# Nanobody substitutions against a DUF4258 domain-containing protein

The target was a DUF4258 domain-containing protein from Pseudomonadota, or possibly one domain of it.

Target sequence: MNITHHGELRQQQRGIPSAIVDLVLTYGSRVYDNQGGVTKYLDRRSRKAIERDKGREFVKRYSNQMNVYVVQSAIDGRVITCGHRHTRINRH

Starting nanobody, numbered sequentially along the chain: QVQLQESGGGLVQPGGSLRLSCAASGTKLRINAPGWYRQAPGKERELVASINPLNETKYAESVEGRFTISRDNVKNTLYLQMNSLKPEDTAMYYCRDETMDSWGQGTQVTVSS

The two are predicted to dock like this:
Amino acid sequence: MNITHHGELRQQQRGIPSAIVDLVLTYGSRVYDNQGGVTKYLDRRSRKAIERDKGREFVKRYSNQMNVYVVQSAIDGRVITCGHRHTRINRH
Amino acid sequence: QVQLQESGGGLVQPGGSLRLSCAASGTKLRINAPGWYRQAPGKERELVASINPLNETKYAESVEGRFTISRDNVKNTLYLQMNSLKPEDTAMYYCRDETMDSWGQGTQVTVSS
């Protein structure tokens, strides 16, 4: 994984395994910011593709860690940062 | 060098409104998860609001529905619109980007009862 120093610090501080970052880079849906960055995240389609390729037990094992985003440079592909998503405010 | 400059604080009556601004240089707010924090005298600094690269927002329960965070990616500026202000909102307000190692000077908000 090609990652900046800042991205590495955030990954460590936020407890996001490299395996999860790699899943987001491989299977994630994209949002472009038109200023040299792309943000990737795992949605329902992403999770189904992961399950198809790696199996249901793999998805079950990591499901609690998949609600993350990864910001990647659109120019050189380096991971700039990652973090946990804010799902819609939960109204249980 | 990352620099964040807070502004827009002031003295306001209960029920009033203020809009805080945070102009950023040396970093791009659109690729980080910047936020507003506040610290009242004798209290710990607390998160007020944050916005991430997916434009997902998070608010402290005490300000939800009254405050709105926003980001202007062209101006590289973070805003906090504060409505229905209460005396308990009195604090020094700081903006913070993930790339910062320290806090700025902040901007004082005082809501007089």

All structures were computed, and every statement about binding is a prediction from a modeled interface, not a measurement.

## Design 1: P53F and E98I

In the starting template, binder Pro53 (CDR2) rested on target Tyr69 and Val71, while binder Glu98 (CDR3) formed a salt bridge with target Arg14. The pair was predicted to be strongly deleterious. No reliable pose emerged. Crowding by phenylalanine or loss of the charge pair could have been responsible.

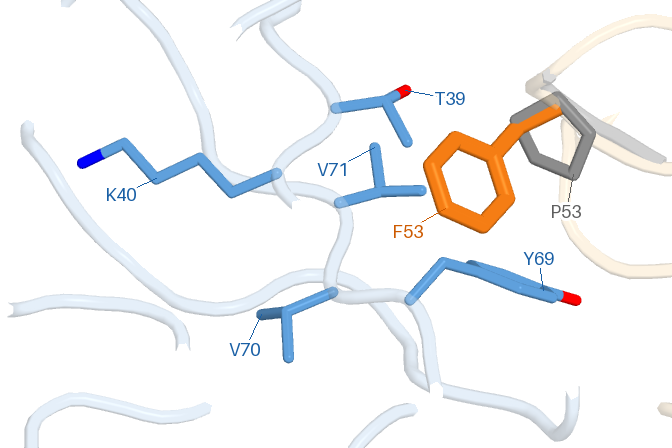
P53F laid onto the earlier pose near target Thr39, Tyr69 and Val71, with the old side chain gray, the new one orange and target residues blue. Each close-up shows one of several predicted models, with close polar atoms joined by dashes; the text counts only contacts that most of the models share.

## Design 2: I31L and T99S

Binder Ile31 (CDR1) lay against target Val71 and Ile80; binder Thr99 (CDR3) grazed target His6 and Arg10. These substitutions were predicted to be neutral and were not kept. Leu31 retained only Ile80, and Ser99 stayed peripheral, suggesting that the Val71 contact mattered little here.

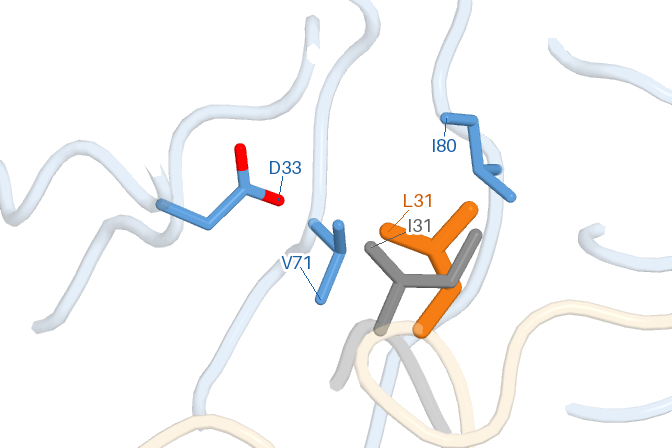
I31L with target Asp33, Val71 and Ile80.

## Design 3: D101G

Binder Asp101 (CDR3) had no persistent target contact. Its replacement was predicted to be neutral, leaving the template unchanged. Glycine made no stable contact either, as expected outside the interface.

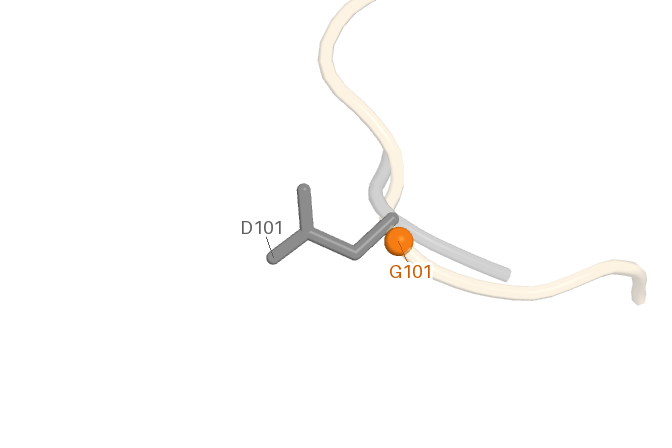
D101G, with the old binder laid onto the new pose and no target residue close enough to draw.

## Design 4: K28I and I31W

In CDR1, binder Lys28 brushed target Gln35, and binder Ile31 contacted target Val71 and Ile80. The calculation favored this pair, which became the template.

The pose shifted. Ile28 had no lasting contact, while the Trp31 backbone hydrogen-bonded to Gln35. Binder Arg30 traded packing on target Asp33 for Ile80, and binder Asn32 reached target Thr81. The gain may have come from reseating the loop, though neither substitution was isolated.

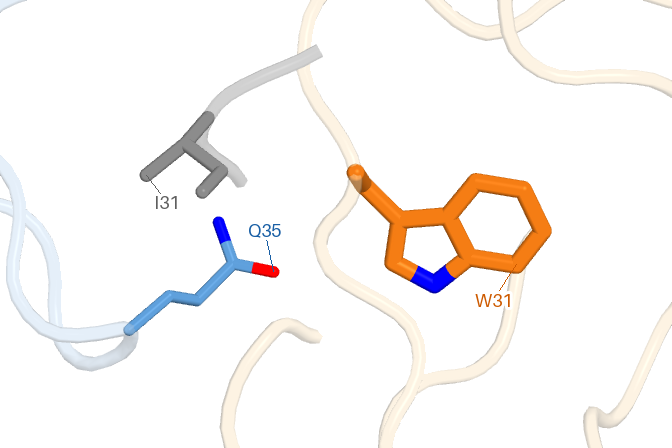
I31W beside target Gln35, with the old binder laid onto the new pose.

## Design 5: A33Y

Binder Ala33 (CDR1) only skimmed target Tyr69. Tyrosine was predicted to be beneficial and was carried forward. It hydrogen-bonded to target His86, plausibly because its length spanned a gap alanine left open. Binder Asn73 also gained a hydrogen bond to the target Asp33 backbone, and binder Glu98 packed and hydrogen-bonded with target His6.

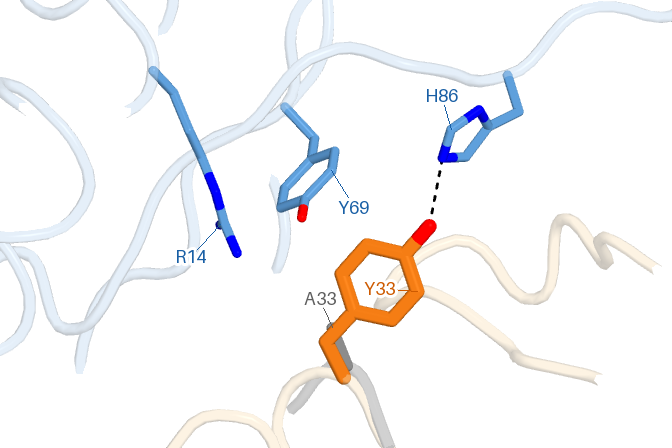
A33Y with target Arg14, Tyr69 and His86.

## Design 6: L29F

Binder Leu29 (CDR1) made glancing contact with target Gln35. Phenylalanine was disfavored by the calculation and dropped. It found no steady partner, and the pose moved. Binder Trp31 exchanged its bond to Gln35 for contacts with target Asp33 and Gly37, while binder Arg30 lost its Asp33 salt bridge and its packing on target Ile80. The bulkier ring probably disturbed the loop.

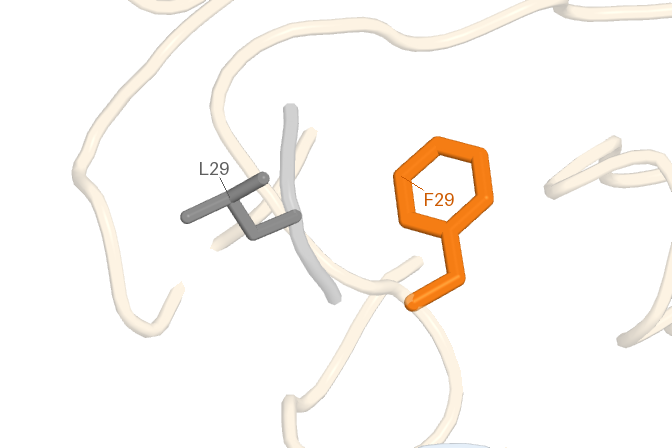
L29F, with the old binder laid onto the new pose and no target residue within drawing range.

## Design 7: P53N

Binder Pro53 now sat on the target's strand residues Thr39, Tyr69 and Val71. Asparagine was predicted to be strongly deleterious, and the template stood. The complex could not be modeled with confidence. A polar amide likely suited this largely nonpolar patch poorly, and proline's backbone restraint was gone.

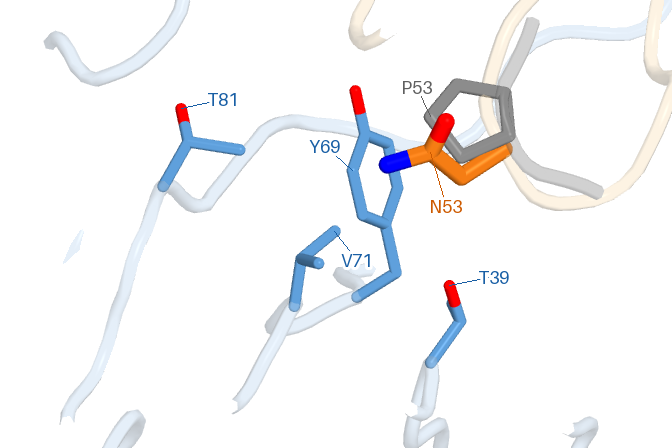
P53N with target Thr39, Tyr69, Val71 and Thr81.

## Design 8: E56D

Binder Glu56 (CDR2) packed against target Arg85 and His86, forming a salt bridge with the former and a hydrogen bond to the latter's backbone. The calculation disfavored aspartate, which was not kept. Asp56 scarcely reached Arg85, and binder Tyr33 lost its His86 bond. With charge preserved, the missing methylene was the likely cause.

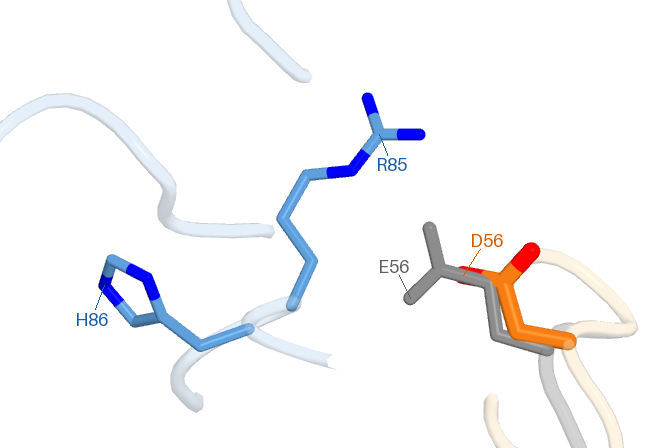
E56D with target Arg85 and His86.

## Design 9: L54F and E56A

Binder Leu54 (CDR2) nestled among target Thr39, Tyr41, Tyr69 and Arg85, while binder Glu56 held Arg85 and target His86. Replacing both was strongly disfavored by the calculation. No dependable pose was found. Alanine could not form the salt bridge, and phenylalanine may have overfilled leucine's site.

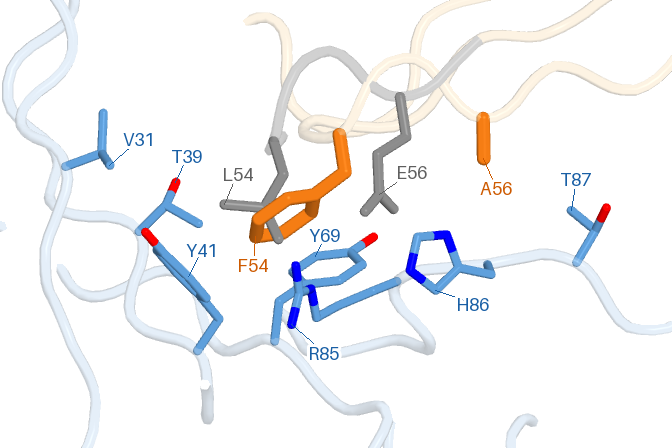
L54F and E56A with target Thr39, Tyr41, Tyr69, Arg85 and His86.

## Design 10: P53S

The template's Pro53 covered target Thr39, Tyr69 and Val71. Serine was predicted to be highly deleterious. It kept only Tyr69, and the pose shifted: binder Tyr33 met target Gln12, but binder Glu98 lost its bonds to target His6 and Arg14. Since a small replacement also fared badly, proline's shape and rigidity probably mattered.

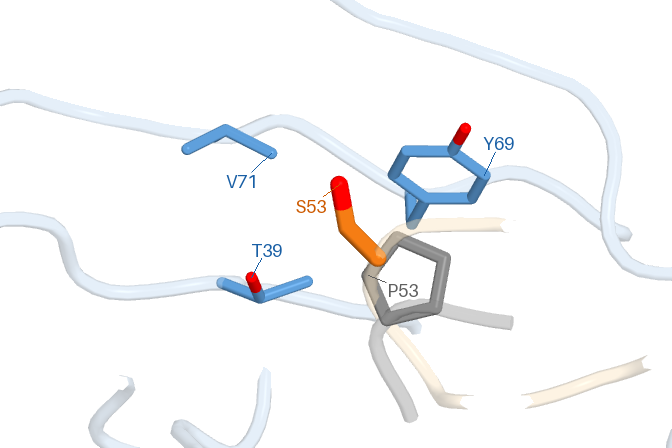
P53S with target Thr39, Tyr69 and Val71.

## Design 11: Y33L and M100Q

Binder Tyr33 hydrogen-bonded to target His86, whereas binder Met100 (CDR3) had no regular target contact. Together the substitutions were predicted to be beneficial, giving a new template. Leu33 just brushed target Arg14 and Tyr69, and Gln100 remained unengaged. Binder Asn73 and Thr99 lost packing on target Gln35 and His6, respectively. The contacts did not explain the gain.

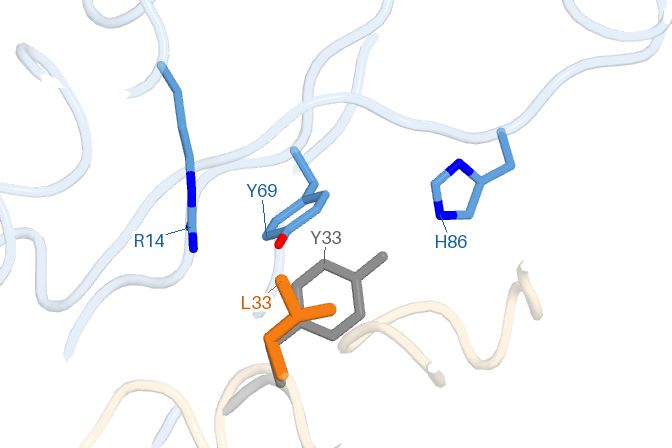
Y33L with target Arg14, Tyr69 and His86.

## Design 12: N32R and S50T

Binder Asn32 (CDR1) leaned on target Thr81, and binder Ser50 (CDR2) grazed target His86. This combination was strongly disfavored by the calculation. Arg32 added target Ile80, and Thr50 remained marginal. The backbone hydrogen bond to target Gln35 passed from binder Trp31 to Leu29, hinting that the longer side chain displaced CDR1.

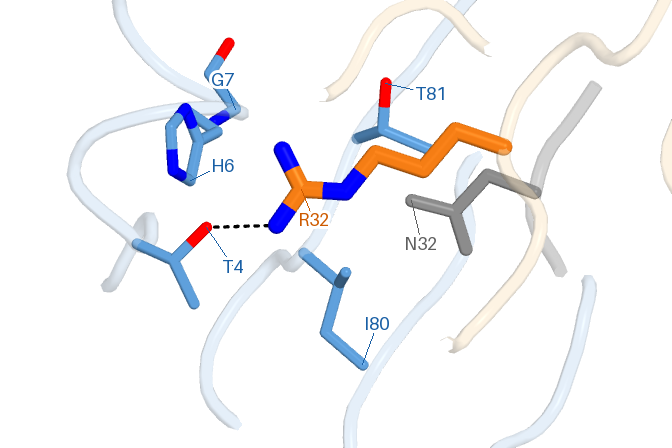
N32R with target His6, Ile80 and Thr81.

## Design 13: N32K and S50N

The template again supplied Asn32 against target Thr81 and Ser50 near target His86. The pair was predicted to be severely deleterious. Lys32 only skimmed target Tyr69, Ile80 and Thr81, and Asn50 had no stable contact. Binder Trp31 lost its bond to target Gln35, and binder Glu98 released target His6. A long cation at 32 may fit this arginine-rich face poorly, although position 50 changed both times.

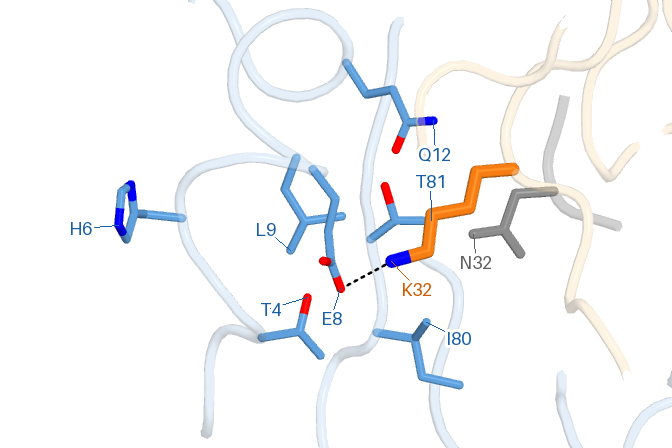
N32K with target His6, Gln12, Ile80 and Thr81.

## Design 14: R30Y and L54F

Binder Arg30 (CDR1) paired with target Asp33, hydrogen-bonded to the target Gln35 backbone and lay against Gln35 and Ile80. Binder Leu54 contacted target Val31, Thr39, Tyr41, Tyr69 and Arg85. The calculation heavily disfavored the two aromatic replacements. No credible pose resulted, perhaps through lost charge pairing, crowding at 54, or both.

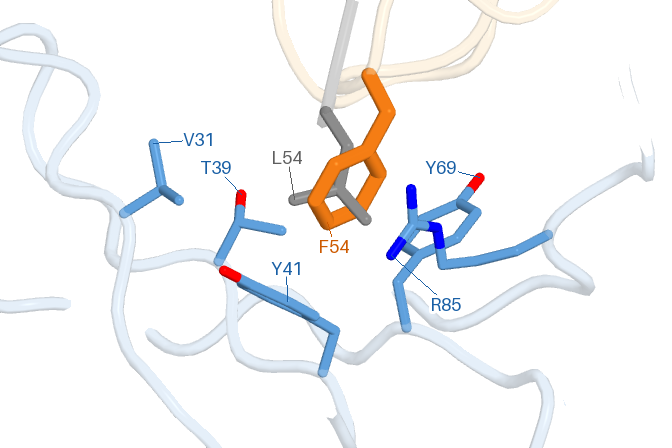
L54F with target Val31, Thr39, Tyr41, Tyr69 and Arg85.

## Design 15: L33N

Binder Leu33 lightly touched target Arg14 and Tyr69. Asparagine was predicted to be deleterious and was set aside, even though it hydrogen-bonded to Tyr69 and binder Glu98 gained a salt bridge with target Arg10. These bonds may not have repaid the cost of desolvating an amide.

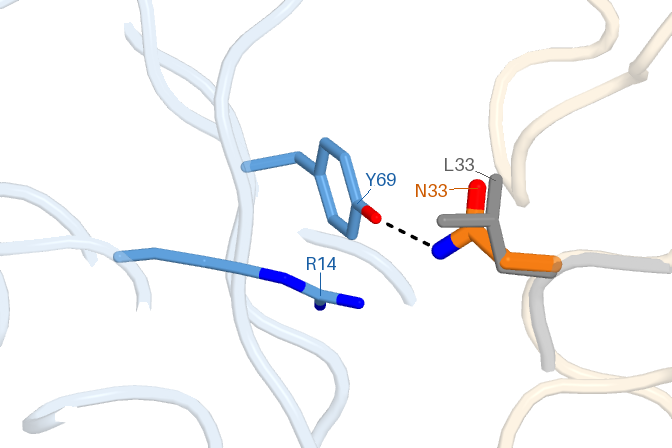
L33N with target Arg14 and Tyr69.

## Design 16: L54D and K58L

Binder Leu54 occupied the site around target Tyr41 and Tyr69, and binder Lys58 (CDR2) rested on target His86. These substitutions were predicted to be strongly deleterious. Modeling gave no trustworthy pose. Placing a carboxylate against aromatic rings was plausibly costly, but K58L may also have contributed.

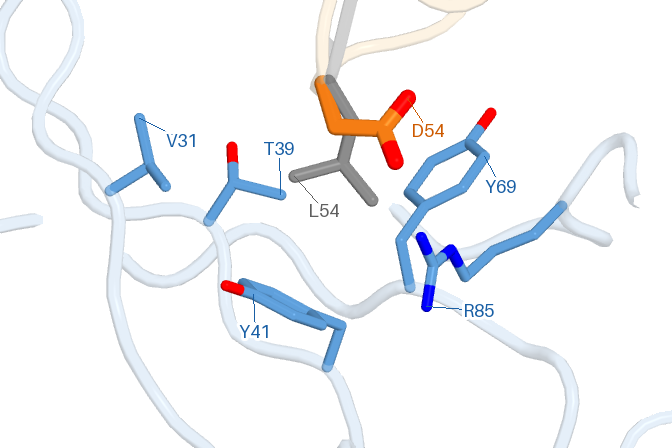
L54D laid onto the earlier pose, with target Val31, Thr39, Tyr41, Tyr69 and Arg85.

## Design 17: R30L and E56N

Binder Arg30 and Glu56 formed salt bridges with target Asp33 and Arg85, respectively. Removing both charges was sharply disfavored by the calculation. In a shifted pose, Leu30 merely packed on target Asp33 and Gln35, while Asn56 grazed target His86 and Ile89. Binder Trp31 moved toward target Asp33, and binder Glu98 left target His6. The charge pairs had probably helped fix the orientation.

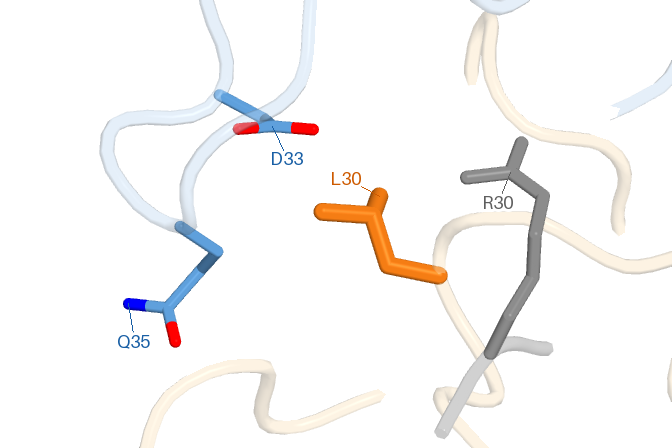
R30L beside target Asp33 and Gln35, with the old binder laid onto the new pose.

## Design 18: L33S

The template's Leu33 sat at the edge of contact with target Arg14 and Tyr69. Serine was predicted to be strongly deleterious. It hydrogen-bonded to Tyr69, but the pose shifted, and binder Arg30 lost its bonds to target Asp33 and Gln35 and its packing on Ile80. Tyrosine and leucine both appeared in favored designs, so hydrophobic bulk here may support CDR1.

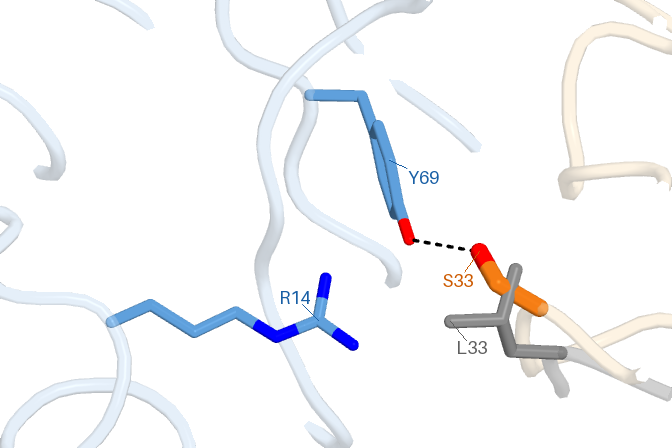
L33S with target Arg14 and Tyr69.

## The resulting nanobody

Design 11 was the best overall, carrying K28I, I31W, A33L and M100Q relative to the start. The calculation strongly favored it over the starting nanobody and modeled its interface with confidence.

Final sequence: QVQLQESGGGLVQPGGSLRLSCAASGTILRWNLPGWYRQAPGKERELVASINPLNETKYAESVEGRFTISRDNVKNTLYLQMNSLKPEDTAMYYCRDETQDSWGQGTQVTVSS

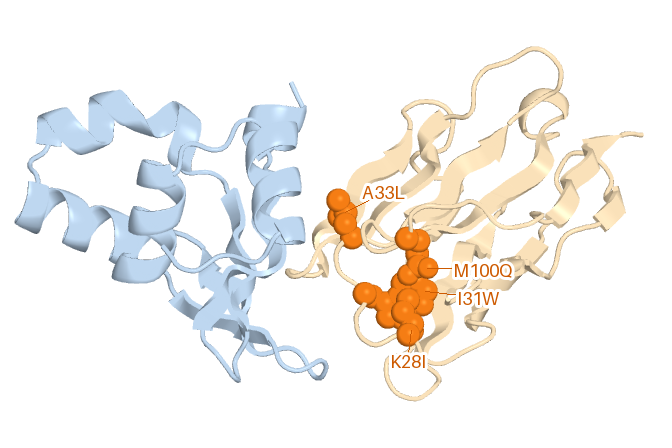
The final complex, with the target pale blue, the binder pale orange and side chains that differ from the start as orange spheres.

## What the predictions favor

On the target's strands, the predictions favor compact nonpolar side chains: binder Pro53 over Thr39, Tyr69 and Val71, and binder Leu54 among Val31, Thr39, Tyr41 and Tyr69. Around these, they favor complementary charges with enough reach: binder Arg30 for target Asp33, Glu56 for target Arg85, and Glu98 for the helix bearing target His6, Arg10 and Arg14. In CDR1, the preferred combination has Trp31 bonded through its backbone to target Gln35, Asn32 on target Thr81, and a bulky hydrophobic residue at 33.

The calculations argue against replacing binder Pro53, shortening Glu56, or placing phenylalanine at 29 or small polar residues at 33, even when these add hydrogen bonds. Long cations at 32, aromatic or acidic residues at 54, and loss of Arg30 also look unfavorable, although they were tested only alongside other substitutions.